# Substitutions at a nanobody interface with MutS

The target is the DNA mismatch repair protein MutS from Opitutae, possibly a single domain of it.

Target sequence: MSDNPDDPIEFEINGELDLHTFRPQEVGELVPDYIGLCLEKEITRVRIIHGKGIGTLRETVHAILKKDGRVKDFYLADQTEGGWGATIAFLQKQ

Starting nanobody, numbered sequentially along the chain: QVQLQESGGGLVQAGGSLRLSCAASGTISSNNVRGWYRQAPGKEREFVATIIGERMVFYADSVKGRFTISRDNAKNTVYLQMNSLKPEDTAVYYCAVKDYSGGYSEYWGQGTQVTVSS

Modelled complex:
């Protein structure tokens, strides 16, 4: 098991996307593709974990979601859904 | 425009390995996603693997642990290393590029046949 920053990071296509370790500029590529993969599997509710920090990653994720026509709606999760470190998005096919 | 050329397909016995390559030509934006899909006769095209950037990878459950996607940006090429091949992996394999840089665009290769004999 390697700590090399170039090692692949594997994700599951199950409606949960953990972005804690990613830089904001990295998620612009990841989030739209993940949405597409989820829709291919008929997954229409996704939970995107961006962390609570200073909010830079959260703001980036929300900007991506706002402009993606496959996103019907999204909101910052409350305590019952993982708290403000995550955003819930609802998807639709275009 | 982007043009994609797959190579590396062929006939292999079950348990064997193949390495597919997908070379891209043309101008691709920095916001592109590379992936592999496959289609067996009489079935719908299905997702196999995708890579975003240098290291963000996703795999279909049916290939996880057996297939590895990677890319070489200097050669503008994406690879699919397929190990422990099974007869159900028999399909035409396609690479795809999804380009978000001016609206959504999707580019596909012509496909390469992979046949796994029992």
């Amino acid at each position: 098991m390697s700590d090399n920053p170039d090692d692949p990071i594997e994700f599951e296509i199950n409606g949960e996307l953990d972005l804690h370790t990613f830089r904001p500029q990295e998620v612009g590529e990841l989030v739209p593709d993940y949405i597409g993969l989820c829709l291919e599997k008929e997954i229409t509710r996704v939970r995107i974990i961006h962390g609570k920090g200073i909010g830079t990653l959260r703001e980036t994720v929300h900007a991506i979601l706002k402009k993606d026509g496959r996103v019907k709606d999204f909101y910052l999760a409350d305590q019952t859904e993982g708290g403000w470190g995550a955003t819930i998005a609802f998807l639709q096919k275009q | 425009q982007v043009q994609l050329q797959e190579s590396g397909g062929g006939l292999v016995q079950a348990g064997g390995s193949l390495r597919l390559s997908c070379a891209a030509s043309g101008t691709i934006s920095s916001n592109n996603v590379r992936g592999w899909y496959r289609q067996a006769p009489g079935k719908e095209r299905e997702f196999v693997a995708t890579i975003i950037g240098e290291r963000m990878v996703f795999y279909a459950d049916s290939v996880k642990g057996r297939f590895t996607i990677s890319r070489d940006n200097a050669k503008n090429t994406v690879y699919l290393q397929m190990n422990s091949l099974k007869p159900e992996d028999t399909a035409v394999y396609y690479c795809a590029v999804k380009d978000y840089s001016g609206g959504y665009s999707e580019y596909w290769g012509q496909g390469t046949q992979v046949t796994v004999s029992s």

All structures and substitution effects described here come from computational prediction, not from measurement.

## CDR2 and the CDR3 tyrosine

The first mutant, M56W with F58L, is a poorer predicted binder than the starting design, which remains the reference. In the binder's CDR2, M56 rests against target F22 and L30, and F58 against target F11 and I13. The mutant cannot be placed reliably. The hydrophobic patch may be sensitive to side-chain shape, although neither substitution can be blamed alone.

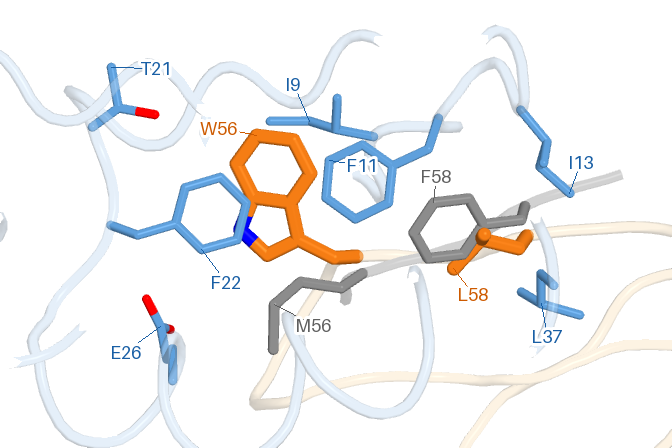
M56W and F58L, with old side chains in gray, new ones in orange, and target residues including F11, I13 and F22 in blue. Only one of the repeated predictions is pictured each time, with dashes for its possible hydrogen bonds; the text follows the consensus of the predictions, so the two can differ.

R55H with Y100T is predicted to be neutral and is not retained. Histidine keeps the packing and backbone hydrogen bond with target I9, but loses arginine's bond to the target P5 backbone and its salt bridge with target E26. Threonine, like tyrosine, touches target P32. The lost contacts appear dispensable in this combination.

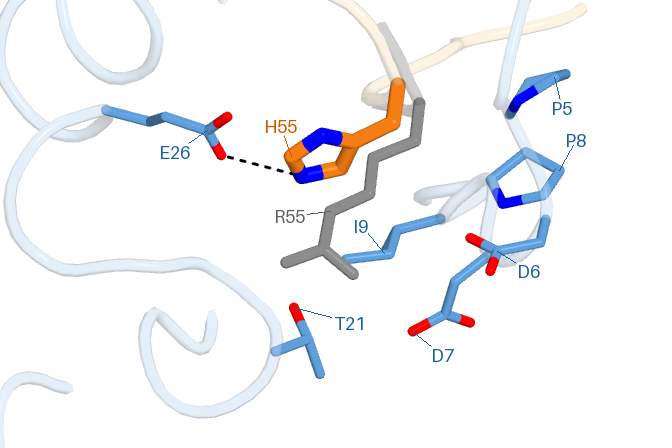
R55H beside target P5, I9 and E26.

R55L with Y100K comes out behind in the prediction. No dependable binding mode emerges, so the fate of the contacts with target P5, I9, E26 and P32 is unknown, as is each substitution's share of the loss.

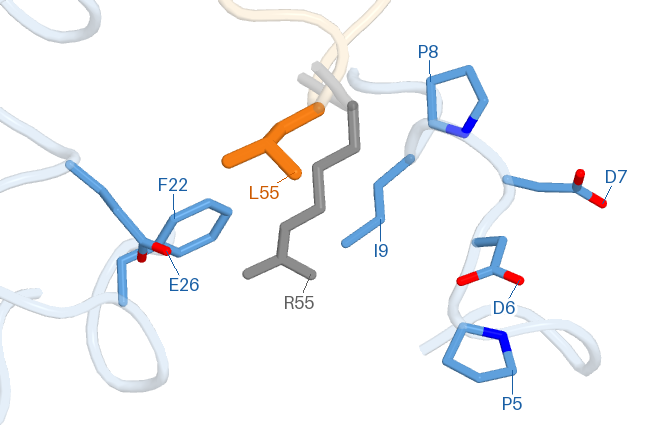
R55L near target P5 to I9, F22 and E26.

With R34M and V57T, predicted affinity increases, and this mutant becomes the reference. Binder position 34 makes no stable target contact before or after. T57 keeps valine's backbone pairing with target I9 and F11, and trades packing against target P8 and E10 for a side-chain hydrogen bond to the I9 backbone. Binder M56 also reaches target E26, and binder D61 forms a salt bridge with target K41. Threonine plausibly secures the strand pairing by adding a hydroxyl to a valine-like shape, but R34M may contribute too.

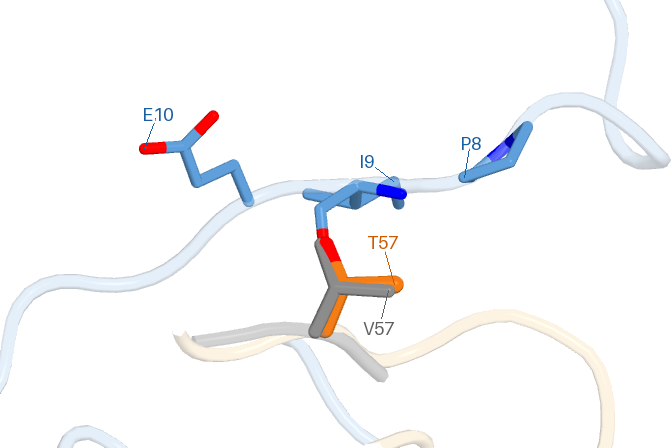
V57T alongside target P8, I9 and E10.

## The acidic helix and the N-terminal loop

K98P is predicted to be deleterious. In the reference, binder K98 forms a salt bridge with D33 on the target helix. Proline makes no lasting contact, and binder M56 loses target E26. Removing a positive charge beside an acidic surface is a likely cause, though proline may also constrain CDR3.

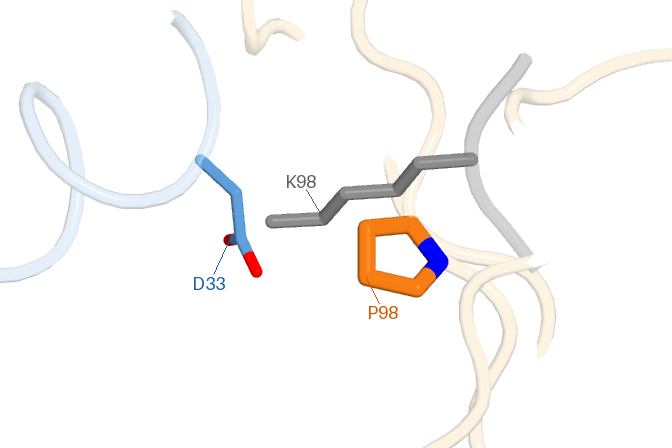
K98P opposite target D33.

Predicted affinity decreases sharply with I52L and E54D. Binder I52 lies against target L30 and D33, while binder E54 pairs with the charge of target R23. The mutant has no trustworthy placement. Altered branching could disturb the packing, or the shorter aspartate could fall short of R23.

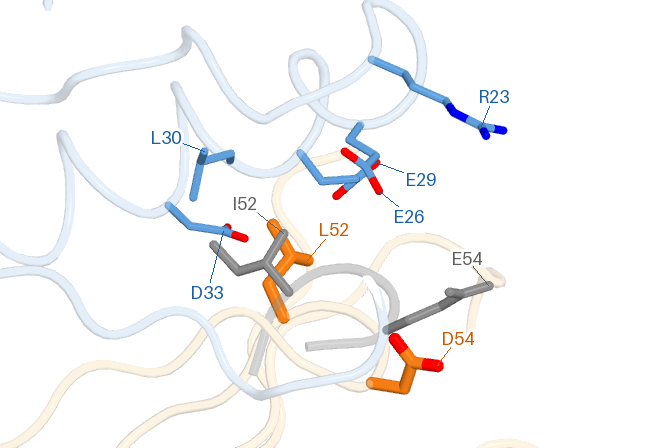
I52L and E54D with target R23, L30 and D33.

N31F with Y100L gives a poorer predicted binder. Binder F31 touches target E29, as asparagine does. L100 still meets target E29 and P32 but lacks tyrosine's packing and hydrogen bond with target D33, and binder V33 loses contact with E29. Purely hydrophobic side chains may serve this charged face less well.

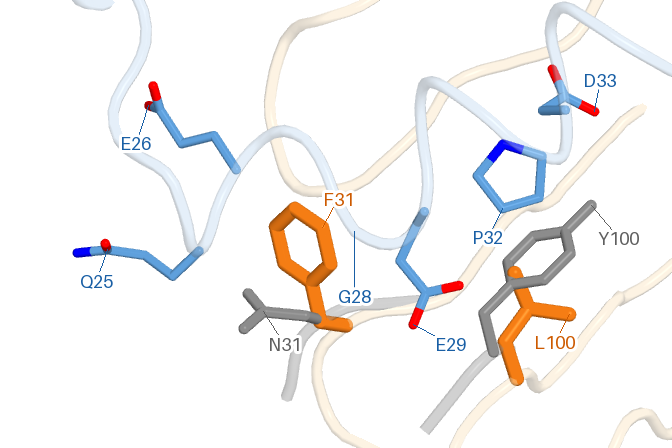
Y100L and N31F near target E29, P32 and D33.

R55D alone is predicted to be strongly deleterious. In the reference, binder R55 lies along target D6 and I9 and pairs with the I9 backbone, despite the nearby positive charge of target R23. The mutant's position is uncertain, but repulsion from target D6 and D7 is a reasonable inference.

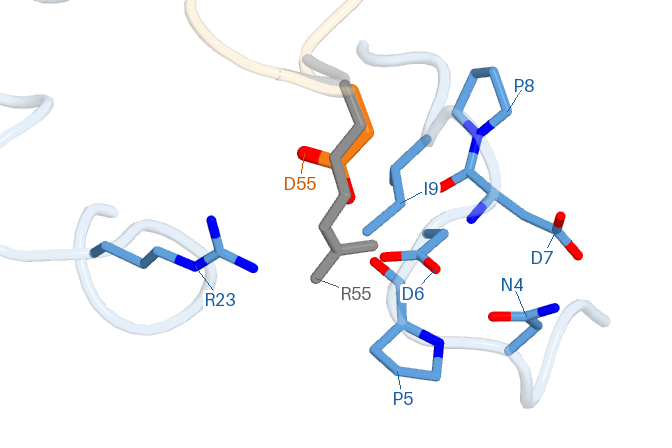
R55D, laid onto the earlier design's pose, near target D6, D7, I9 and R23.

R55V also comes out far behind in the prediction, again without a reliable arrangement on the target. Valine is uncharged, so repulsion cannot explain both results. Short side chains that branch near the backbone may be poor replacements for arginine along this target loop.

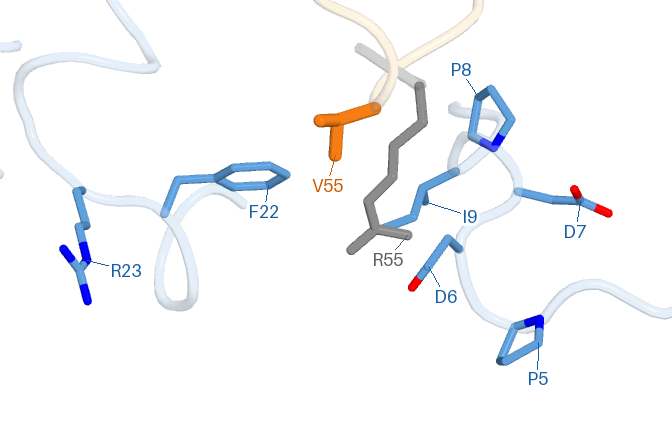
R55V beside target P5 to I9, F22 and R23.

N31Q with D99S is predicted to be beneficial, and both are carried into the reference. Binder Q31 exchanges asparagine's packing against target E29 for glancing contacts with Q25, E26 and E29. Binder S99 only brushes E29, where aspartate has no stable contact. The gains lie next door: target E29 now hydrogen-bonds to the binder's Y100 backbone and to both backbone and side chain of S101. Meanwhile, binder V33 and R55 lose packing against target E29 and I9, respectively. Removing a negative charge may let CDR3 settle against the acidic helix, though neither substitution is tested alone.

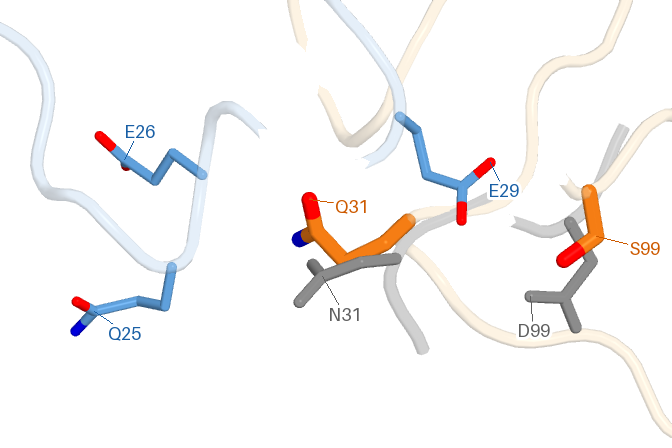
N31Q and D99S facing target Q25, E26 and E29.

## The paired strand and the adjoining helix face

R55Y with Y100F is a much poorer predicted binder. Y55 keeps the backbone bond to target I9, lies against target F22 and E26, and hydrogen-bonds to E26. F100, lacking a hydroxyl, loses the side-chain bond to target D33 along with the E29 and P32 contacts. It instead bonds to D33 through its backbone and touches target G36. The whole binder shifts, gaining some packing but losing the T57 side-chain bond and the contacts of its F47 and F58 with target L37 and L30, respectively. The new contacts apparently do not compensate.

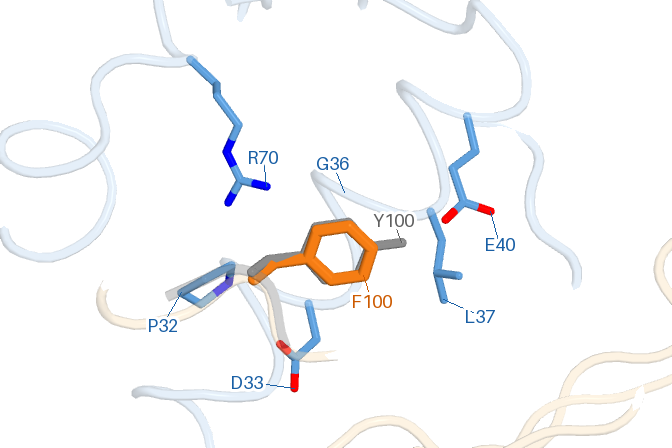
Y100F near target P32, D33 and G36, with the old binder laid onto the new pose.

Predicted affinity is essentially unchanged by N32H with V33P, so the reference stands. Both new CDR1 residues reach target E29, and P33 preserves valine's contact with target D33. Binder R55 regains packing against target I9 while binder Y100 loses its packing against E29, which suggests an even exchange.

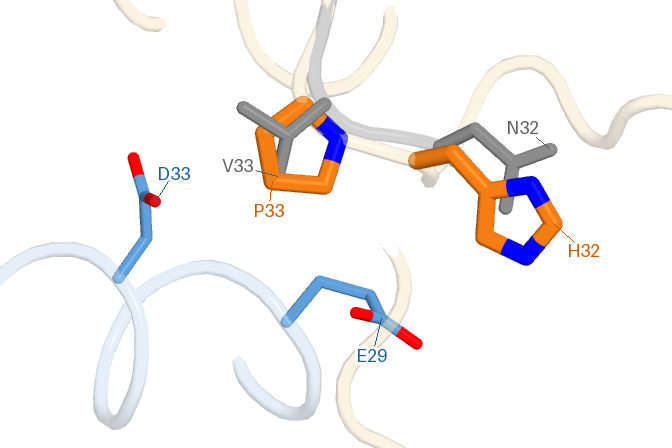
V33P and N32H beside target E29 and D33.

R55F with T57S is predicted to be strongly deleterious. Backbone pairing with the target strand survives, F55 meets target F22 and E26, and binder S57 and I51 touch target P8. However, serine does not reproduce threonine's side-chain bond to target I9, and binder Y100 loses its bond to target D33. A hydroxyl alone may be insufficient at position 57, although F55 could equally be responsible.

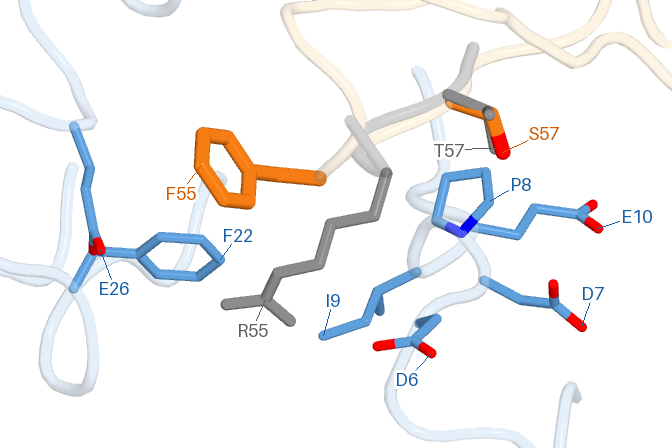
T57S and R55F with target P8, I9, F22 and E26.

Q31T with I52L comes out behind in the prediction. The shorter T31 grazes only target E29, no longer Q25 or E26, while L52 meets target E29 and L30 just as isoleucine does. These small differences do not clearly explain the loss.

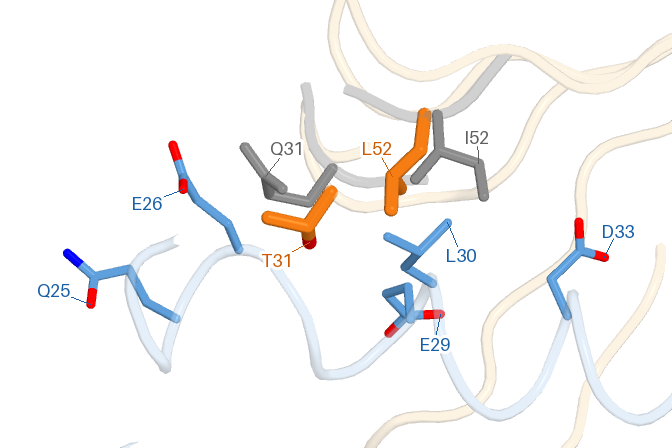
I52L and Q31T near target Q25, E26, E29 and L30.

With T50R and T57N, predicted affinity decreases steeply. R50 turns threonine's faint contacts with target D33 and L37 into packing and a salt bridge to D33, and binder S99 gains a bond to target E29. N57 keeps the backbone pairing but loses the side-chain bond to target I9. That loss, or the bulk of arginine, may outweigh the favorable charge pair.

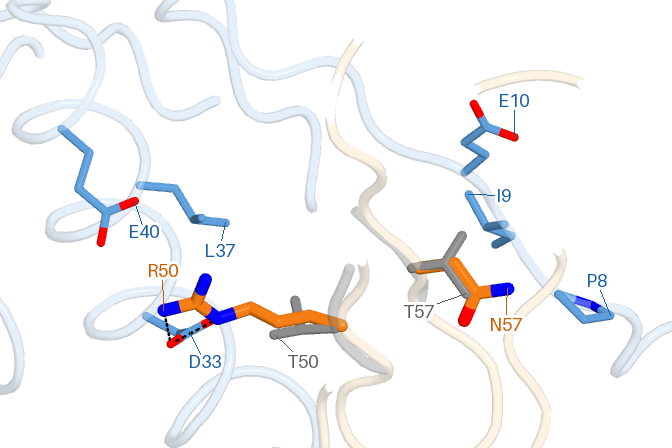
T57N and T50R with target I9, E10, D33 and L37.

I52V is a better predicted binder and becomes the reference. Valine retains the contacts with target E29 and L30 and adds target D33. It keeps isoleucine's β-branch with one carbon fewer, which may allow a closer fit against the helix.

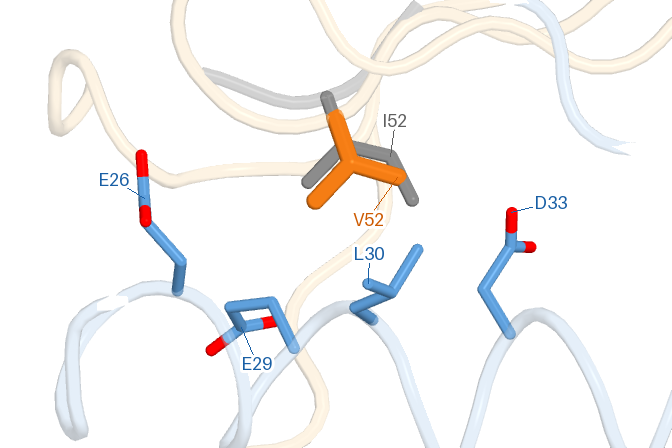
I52V against target E29, L30 and D33.

R55Y with Y59K is predicted to be deleterious. In this reference, binder R55 runs along target P5, D6, D7 and I9 and hydrogen-bonds to the P5 and D7 backbones. Tyrosine retains only the backbone pairing with I9. K59 adds a salt bridge to the existing contact with target E10, and binder T57 gains target P8, but binder V52 loses target D33. Losing arginine's hold on the loop is a plausible cause, though Y59K is not tested separately.

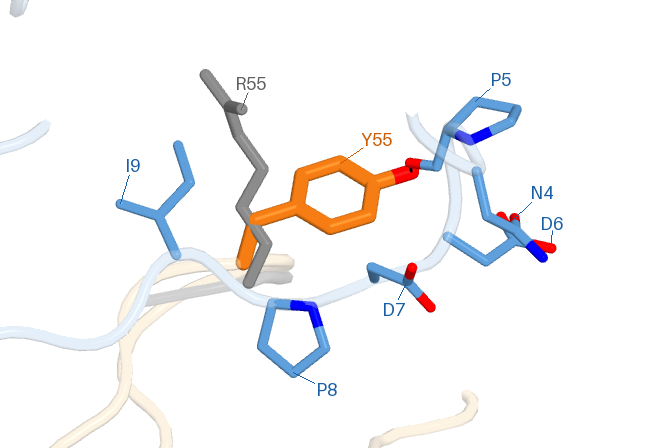
R55Y along target N4 to I9.

## What the target asks of a binder

The best design carries N31Q, R34M, I52V, V57T and D99S. It is a far better predicted binder than the start, and its interface is modelled with confidence.

Final sequence: QVQLQESGGGLVQAGGSLRLSCAASGTISSQNVMGWYRQAPGKEREFVATIVGERMTFYADSVKGRFTISRDNAKNTVYLQMNSLKPEDTAVYYCAVKSYSGGYSEYWGQGTQVTVSS

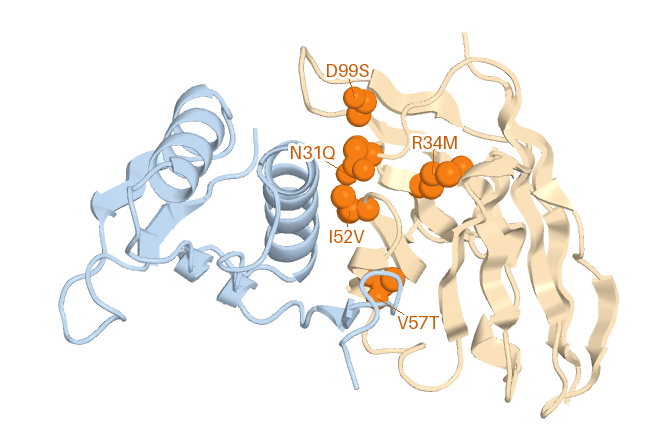
The final complex, with the target pale blue, the binder pale orange and side chains that differ from the start as orange spheres.

The predictions favor a CDR2 that pairs with the target backbone at I9 and F11, with threonine at binder position 57 adding a side-chain bond. Hydrophobic binder residues M56, F58 and F47 cover target F11, I13, F22, L30, Y34 and L37, and a compact valine at position 52 fits the helix. Arginine is preferred at position 55, where it reaches the target's N-terminal loop. Histidine is the only replacement found in a neutral mutant.

Against target E29 and D33, the favored binder offers hydrogen-bonding groups from T50, S101 and the Y100 backbone, retains K98, and has uncharged polar residues at positions 31 and 99. Framework D61 and K64 add salt bridges to target K41 and E12, respectively.

The predictions most directly disfavor aspartate or valine at binder position 55 and proline at 98. Paired substitutions also argue against phenylalanine or tyrosine at 55, leucine at 52, and serine or asparagine at 57. Mutants that gain a salt bridge while giving up hydrogen bonds to the target backbone come out behind in the prediction.